# Substitutions in a minibinder against a septum formation initiator family protein

The target was a septum formation initiator family protein.

Target sequence: MNITKATEADLEELERQLGRIPRGVVGIAARCVCSKPLVVATAPVLENGEPFPTVFYLSHPAIVKAASRLEADKQMETYQDMLADLDFAARYKKAYETYLRQREQVALQAGVEVPEAIAKVAAGGLPTRVKCLHALIGHSLASGPGVNPVGDLALEQIAQSGEWDAKKCYCNA

Starting binder sequence: REELKREIERRLMKEFLEEQGIDFDIDELPEMTVEEFARYINSPDSPYYNPSSNPAGDHLFWKYDRALEELDQ

Predicted starting complex, target first:
């Protein structure tokens, strides 16, 4: 996991991508080949004190749209069914453990503590459910392949459909 | 119990819309769960799709689960 400080240009691009400046930006966790943001690392607590369990916030419009299409096509049911396989479930549980460790690293970088309310809560349905592909894809993009098996599969399907892949720039498409 | 769950869901959906800056009356939608709502709002074919806001329902799902835990106390 490599989180780079968000520059003023990054924040301007995030505003274009998301329609607002995102809350709790700690840095950029994944970047396009052109260096524009794909995933934001967000602090585990908002300015108002509210816990925020999503660490890796997907921002790139092409990937967001592709993730939404997979969810609308009920692809999460297929991924959920795969958790009946004990090996796949074990990898997903490791993803959960990695996610919690990564949250602590982001909190340290932000100079805040992880709220007790979310100390054992990951994101996207980890470790036993598949509930939000946006969160799971964000985890895969921030961590690289081999960490989150569901996020990895979703990205593979998105690449096969031509909606987004890591070798190209989709930022002006 | 089920009525309390629905009240929690509607409150959280309303708060979500307000946080995202979506000027929309939740009462104009059919009754739906937070999962159904998140998929509806985030579906590319939805008239309410907003790719610029936080399209993930992840935070909404967590708030709902926590509210259910508090209800069971």
């Amino acid at each position: 996991m490599n989180i780079t400080k968000a520059t003023e240009a990054d924040l301007e691009e995030l505003e274009r991508q998301l329609g607002r400046i995102p809350r709790g930006v700690v840095g950029i966790a994944a970047r396009c080949v052109c260096s524009k943001p794909l995933v934001v690392a967000t602090a585990p607590v908002l300015e108002n004190g509210e816990p925020f369990p999503t660490v890796f916030y997907l921002s790139h419009p092409a990937i967001v749209k592709a993730a939404s299409r997979l969810e609308a096509d009920k692809q999460m049911e297929t991924y959920q069914d795969m958790l009946a396989d004990l090996d796949f479930a074990a990898r997903y549980k490791k993803a959960y453990e990695t996610y919690l460790r990564q949250r602590e690293q982001v909190a340290l970088q932000a100079g805040v503590e992880v709220p007790e309310a979310i100390a054992k809560v990951a994101a996207g349905g980890l470790p036993t459910r598949v509930k939000c592909l946006h969160a799971l894809i964000g985890h895969s993009l921030a961590s690289g392949p081999g960490v989150n098996p569901v996020g990895d599969l979703a990205l593979e399907q998105i690449a096969q459909s031509g909606e987004w892949d890591a070798k190209k720039c989709y930022c002006n498409a | 119990r089920e009525e309390l769950k629905r009240e929690i869901e509607r409150r959280l959906m309303k708060e979500f819309l307000e946080e995202q800056g979506i000027d929309f009356d939740i009462d104009e939608l059919p009754e739906m769960t937070v999962e159904e709502f998140a998929r509806y709002i985030n579906s590319p074919d939805s008239p309410y799709y907003n790719p610029s806001s936080n399209p993930a329902g992840d935070h909404l799902f967590w708030k709902y689960d926590r509210a259910l835990e508090e209800l069971d106390q």

All structures and effects described here were predicted by computation, and none was checked at the bench.

## N42D/P51A/W62E

In the starting binder, Asn42 made a backbone hydrogen bond to target Ser68, Pro51 grazed target Gln17 and Val64, and Trp62 lay against target Pro51, Pro53, Ile118 and Val121. Predicted affinity fell sharply, and the mutant could not be placed reliably. Glutamate is a poor match for the nonpolar patch under Trp62, although the three effects could not be separated.

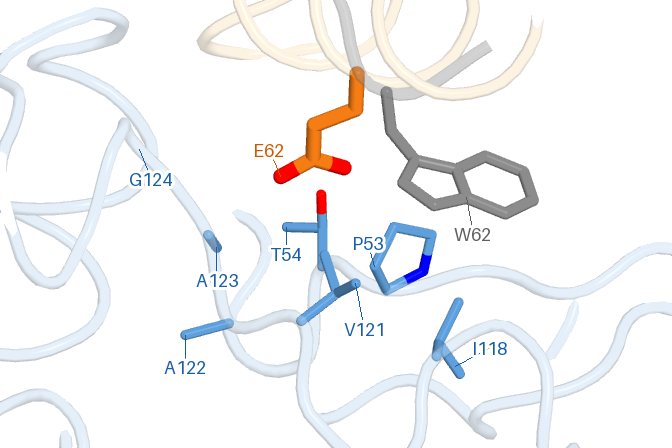
W62E laid onto the earlier pose near target Pro53, Ile118 and Val121, with the old side chain gray, the new one orange and target residues blue. In every panel, a dashed line is a polar contact in that particular model; only those that persist from model to model count as bonds in the text.

## E35D/S43A/Y49G

Binder Glu35 formed a salt bridge with target Lys131. In the binder's loop, Ser43 brushed target Ala72, and Tyr49 lightly touched target Val64, Lys65 and Ser68. Predicted affinity fell, and no dependable pose emerged. Aspartate may have been too short for the bridge, or glycine may have loosened the loop.

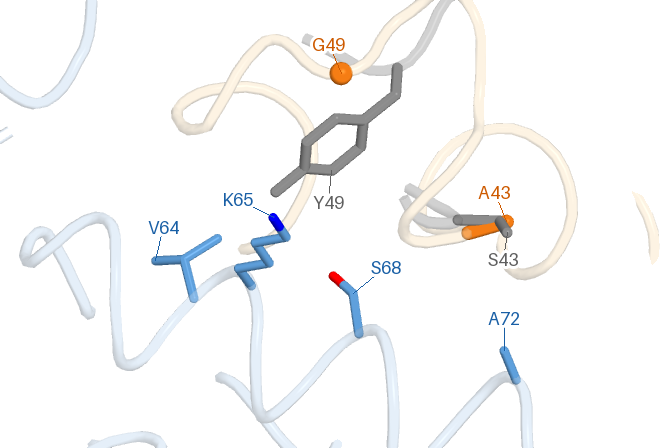
Y49G and S43A beside target Val64, Lys65, Ser68 and Ala72.

## P55I

Pro55, early in the binder's third helix, rested on target Val64 and His134. With isoleucine there, predicted affinity held steady. The new side chain met target Thr54, Tyr57, His134 and Ala135, apparently trading one set of contacts for an equivalent one.

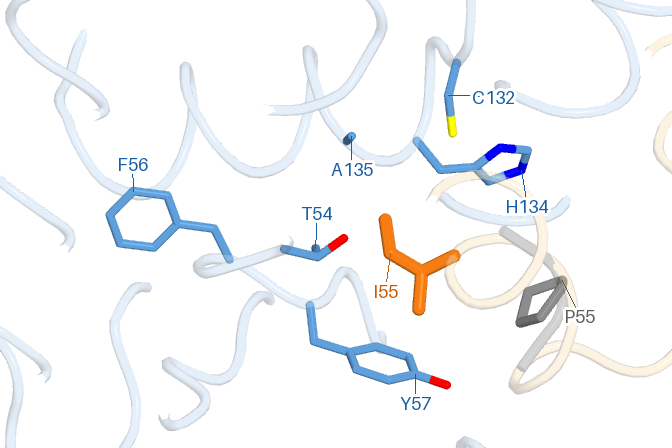
P55I near target Thr54, Tyr57, His134 and Ala135, with the old binder laid onto the new pose.

## P55L

Leucine replaced the same proline, which touched target Val64 and His134. Predicted affinity was essentially unchanged. Leu55 leaned on target Tyr57 and His134, suggesting that this site accepted hydrophobic bulk without rewarding it.

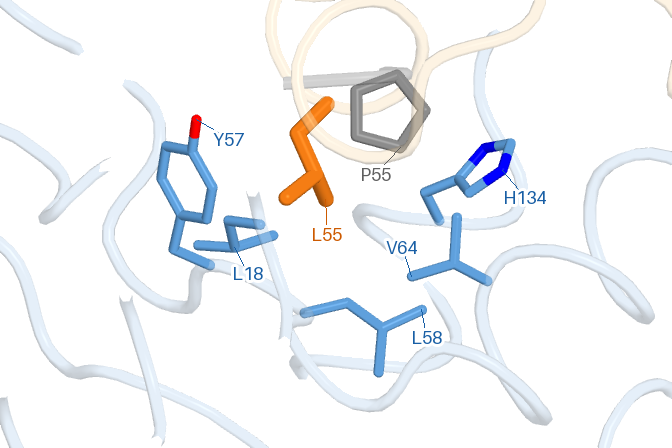
P55L among target Tyr57, Val64 and His134.

## H59Y

His59, in the binder's third helix, hydrogen-bonded to target Glu50 and the backbone of target Pro51, and touched target Phe52. The substitution left predicted affinity about where it was. Tyr59 packed against target Leu46, Phe52 and Pro53, but both hydrogen bonds disappeared, as did the salt bridge from binder Lys63 to target Glu50. Aromatic packing and new hydrogen bonds from binder Ser52 and Asn54 may have offset those losses.

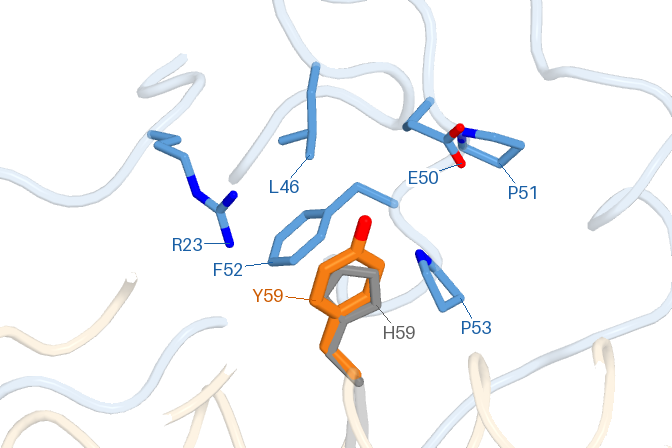
H59Y beside target Leu46, Glu50, Phe52 and Pro53.

## R39Y

Arg39, in the binder's second helix, made only glancing contact with target Glu71 and Met76. Predicted affinity rose sharply, and this mutant became the parent sequence. Tyr39 settled against target Glu71, Met76 and Lys131 and hydrogen-bonded to the Lys131 backbone. Its rigid ring probably covered the methionine and the lysine's aliphatic stem better than flexible arginine, while removing a positive charge near that lysine. Binder Asn42, Tyr49 and Pro51 also gained packing, while binder Gln20 lost its hydrogen bond to target Arg20.

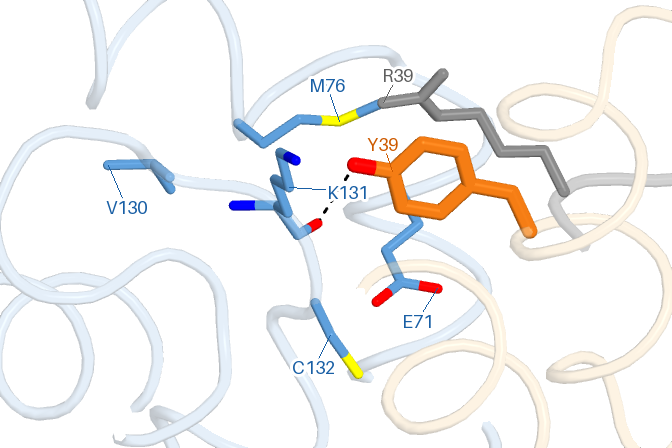
R39Y with target Glu71, Met76 and Lys131.

## D45G/N50L/F61W

The binder's loop residues Asp45 and Asn50 had no lasting contact with the target, whereas Phe61 sat against target Lys131 and Cys132. This mutant showed a large fall in predicted affinity and no trustworthy pose. Tryptophan might have crowded the interface, but the two substitutions in the loop could equally have disturbed its shape.

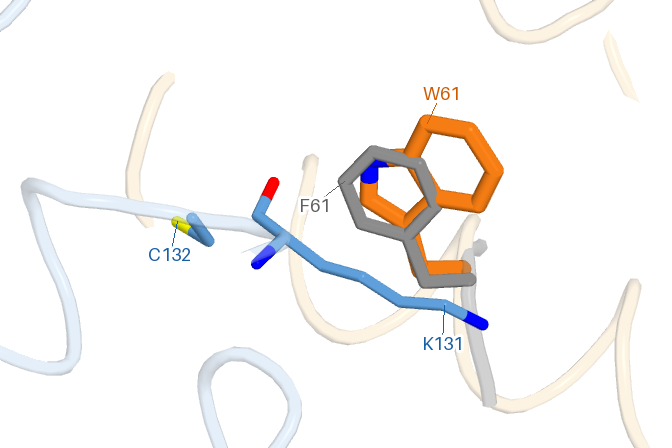
F61W next to target Lys131 and Cys132.

## N50W/S53M/D58N

Neither Asn50 nor Ser53 of the binder consistently touched the target. Its Asp58 hydrogen-bonded to target Thr54 and the Gly124 backbone, and nestled against target Ala123, Cys132 and Ala135. Predicted affinity fell steeply, leaving the binding mode uncertain. Asparagine keeps aspartate's size but lacks the charge that strengthens bonds to backbone amides. That was one possible cause, and the two bulky additions were another.

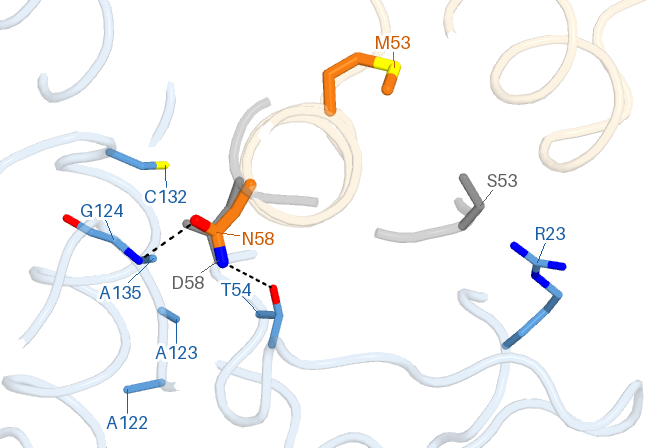
D58N and S53M near target Arg23, Thr54, Ala123, Gly124 and Cys132.

## P55S

In the parent sequence, now carrying Tyr39, Pro55 contacted target Thr54 and Tyr57. Serine raised predicted affinity and was carried forward. Ser55 touched only target Tyr57, so its own contacts did not explain the gain. A small shift in the pose may have helped: binder Glu35 gained a salt bridge to target Lys131 and binder Pro44 reached target Arg69, while binder Asn42, Tyr49 and Pro51 gave up some packing.

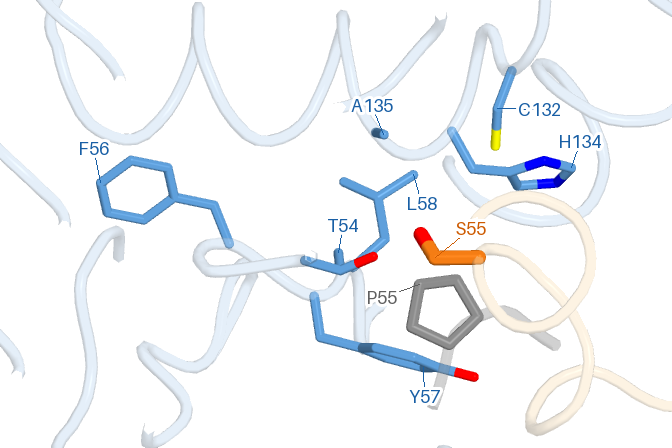
P55S near target Thr54, Tyr57 and His134.

## E36D/S55P/D58E

Binder Glu36 had no steady partner, and Ser55 touched target Tyr57. Binder Asp58 bonded to target Thr54 and the Gly124 backbone while fitting against target Ala123 and Cys132. Together the substitutions caused a large fall in predicted affinity, with no credible pose. Proline had already been accommodated at 55, making the longer acid at 58 the likelier suspect.

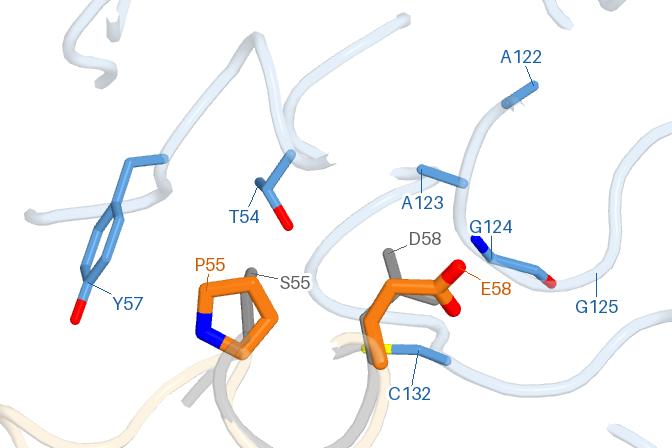
D58E and S55P with target Thr54, Tyr57, Gly124 and Cys132.

## D58E

Here only binder Asp58 changed, at its site between target Thr54, Ala123, Gly124 and Cys132. Predicted affinity fell a long way, and the pose was unresolved. This substitution was therefore enough to account for the previous result. With the charge preserved, the extra methylene probably pushed the carboxylate out of register with the target backbone.

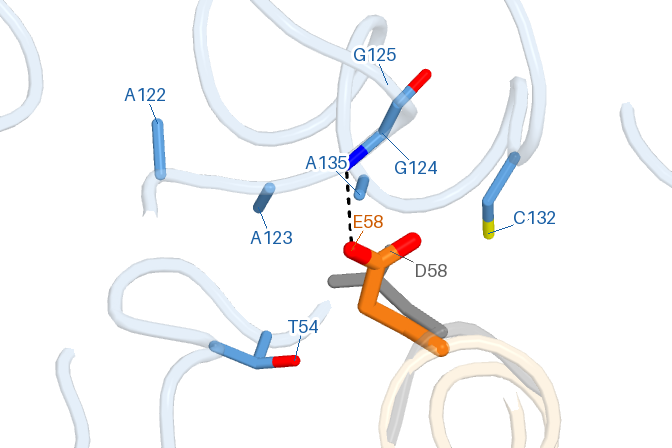
D58E beside target Thr54, Ala123, Gly124 and Cys132.

## I41V/S55P/H59Q

Binder Ile41 made no regular contact with the target, and Ser55 rested on target Tyr57. Binder His59 lay against target Glu50, Phe52 and Pro53, bonding to Glu50 and the Pro51 backbone. The fall in predicted affinity was large. Val41 stayed off the interface, Pro55 touched target Thr54 and Tyr57, and Gln59 kept Phe52 and Pro53 but hydrogen-bonded to Thr54 instead. Binder Glu35, Pro44 and Tyr49 also lost contacts. Letting go of target Glu50 was unlikely to be the whole explanation, since H59Y had done so without penalty.

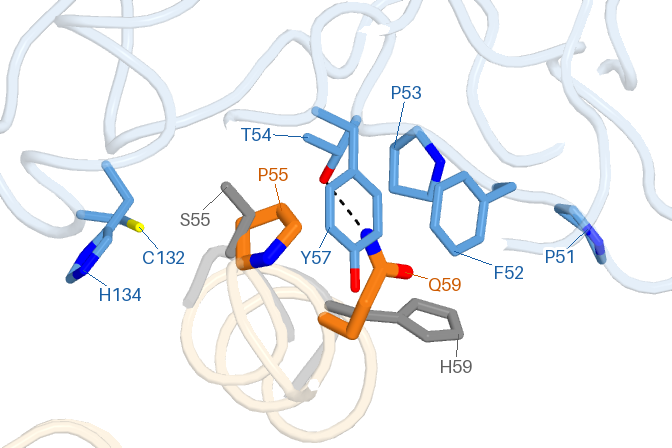
H59Q and S55P near target Phe52, Pro53, Thr54 and Tyr57.

## E36D

Glu36, in the binder's second helix and without a steady target contact, was shortened on its own. Predicted affinity hardly moved, and the parent sequence was retained. Asp36 formed a salt bridge with target Lys74, but such pairs often add little when exposed to water, and binder Asn54 lost contacts with target Tyr57 and His134.

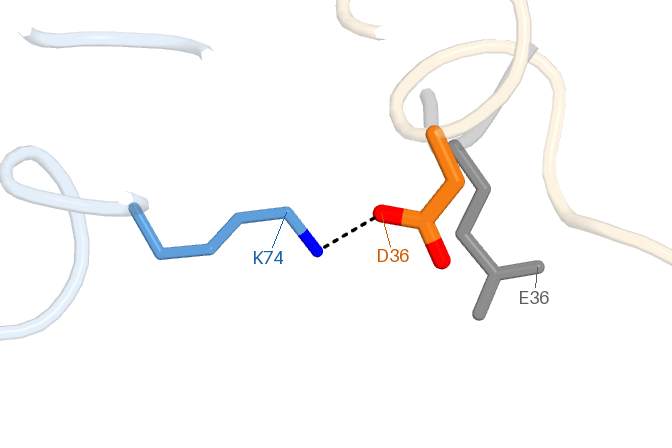
E36D and target Lys74.

## N50P/H59R/F61I

Binder Asn50 skimmed target Leu18, His59 engaged the target loop from Glu50 to Pro53, and Phe61 lay on target Lys131. Predicted affinity fell heavily, and no convincing complex was obtained. Proline could have distorted the binder's loop, arginine could have been too bulky, or isoleucine could have been a poor substitute for a flat ring on the lysine.

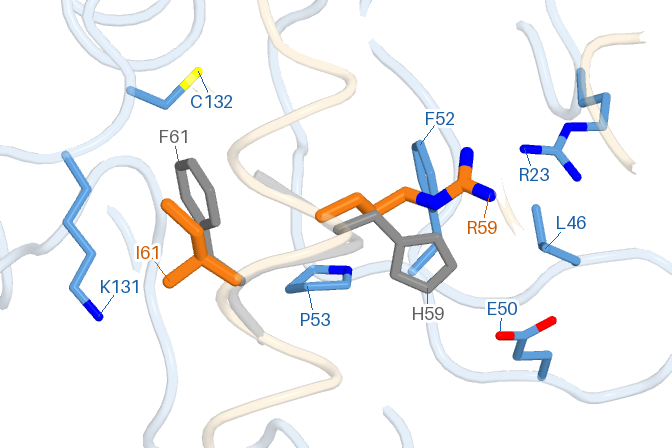
H59R and F61I laid onto the earlier pose near target Glu50, Phe52, Pro53 and Lys131.

## S55P/D58E/H59Q

All three positions lay in the binder's third helix, where Ser55 met target Tyr57, Asp58 bonded to target Thr54 and Gly124, and His59 bonded to target Glu50 and Pro51. The mutant fell far below the parent sequence in predicted affinity and had no reliable pose. D58E had done as much alone, and its companions evidently failed to rescue it.

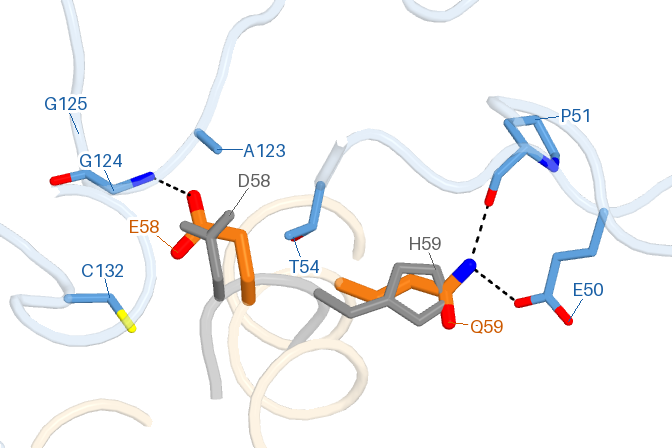
D58E and H59Q with target Glu50, Pro51, Thr54 and Gly124.

## D58L

Leucine took the place of binder Asp58, which combined hydrogen bonds to target Thr54 and Gly124 with packing against target Ala123 and Cys132. A steep fall in predicted affinity followed, and the pose became uncertain. Leucine branches like aspartate but accepts no side-chain hydrogen bonds, so it probably left polar target groups unsatisfied.

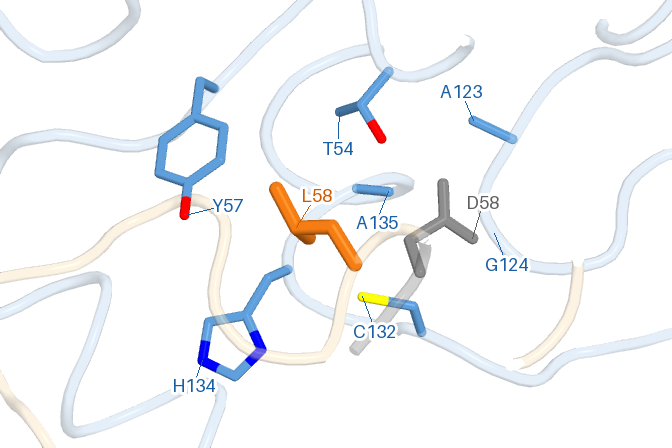
D58L laid onto the earlier pose among target Thr54, Ala123, Gly124 and Cys132.

## D58G

This substitution removed the side chain of binder Asp58 from its site beside target Thr54, Ala123, Gly124 and Cys132. Predicted affinity fell drastically, with no well-defined pose. Glycine could not crowd the site, which suggested that aspartate contributed actively, though glycine may also have weakened the helix.

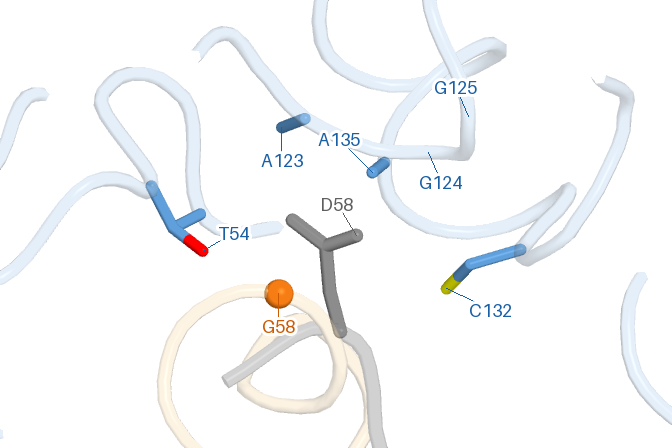
D58G near target Thr54, Ala123, Gly124 and Cys132.

## N54H/S55P/H59K

Binder Asn54 touched target Tyr57, Val64 and His134, with hydrogen bonds to Leu58 and His134. Binder Ser55 contacted target Tyr57, and His59 bonded to target Glu50 and Pro51. Predicted affinity rose, making this the parent sequence. His54 kept the bond to the target's Leu58 backbone and packed against Tyr57, Leu58, Val64 and His134. Pro55 met target Phe52, Thr54 and Tyr57, and Lys59 formed a salt bridge with target Glu50. Binder Lys63 lost its own bridge to that glutamate, and Asp58 lost its bond to target Thr54. Fuller packing and a well-placed charge plausibly helped, but no single substitution could be credited.

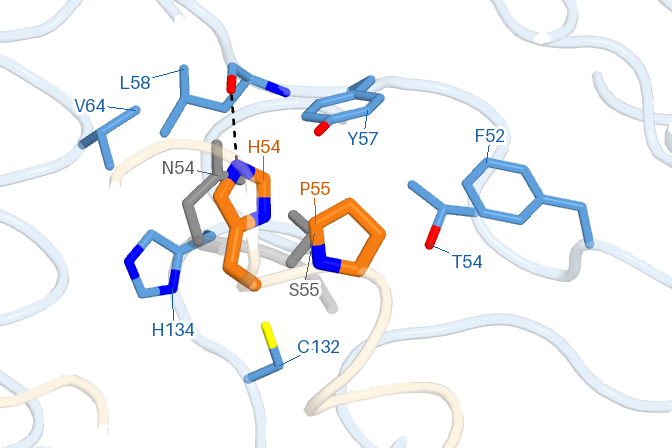
N54H and S55P with target Phe52, Tyr57, Leu58, Val64 and His134.

## Final design

The best design carried R39Y/N54H/H59K, with position 55 back to its original proline. Its predicted affinity was far above that of the starting binder, and its interface was modelled with confidence.

Final binder sequence: REELKREIERRLMKEFLEEQGIDFDIDELPEMTVEEFAYYINSPDSPYYNPSSHPAGDKLFWKYDRALEELDQ

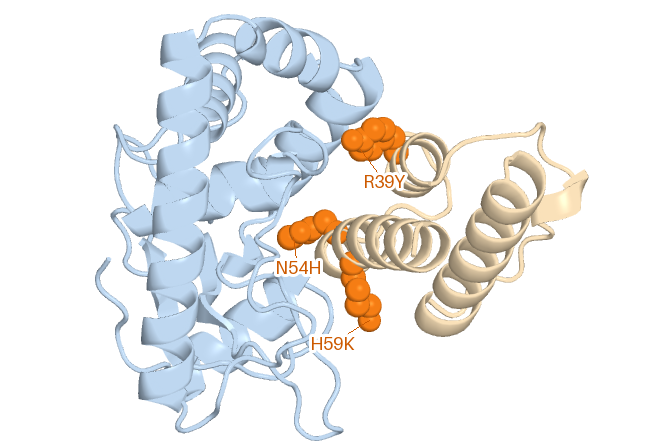
The whole final complex, with the target pale blue, the binder pale orange and side chains that differ from the start as orange spheres.

## What the predictions favored

The clearest preference was for aspartate at binder position 58, against target Ala123, Cys132 and the Gly124 backbone. Glutamate, leucine and glycine each sharply lowered predicted affinity, pointing to a need for a short hydrogen-bond acceptor. The largest gain from a single substitution came from tyrosine at 39, which covered target Glu71, Met76 and Lys131. That lysine also engaged binder Phe61 and the acids Glu35 and Asp65.

The best design placed histidine at 54 against target Tyr57, Leu58, Val64 and His134, and lysine at 59 opposite target Glu50, a pairing supported only in combination. Position 59 also tolerated tyrosine. Position 55 accepted several side chains, with serine or proline favored according to context. Binder Trp62 covered target Pro53, Ile118 and Val121, while binder Pro44 and Tyr49 held the target helix around Lys65.

The predictions argued most firmly against replacing Asp58. More tentatively, since these changes came only in groups, they discouraged putting charge at 62, replacing Phe61, and introducing glycine, proline or bulky residues at the loop positions tried. Extra hydrophobic bulk at 55 and an added salt bridge from 36 brought no predicted benefit.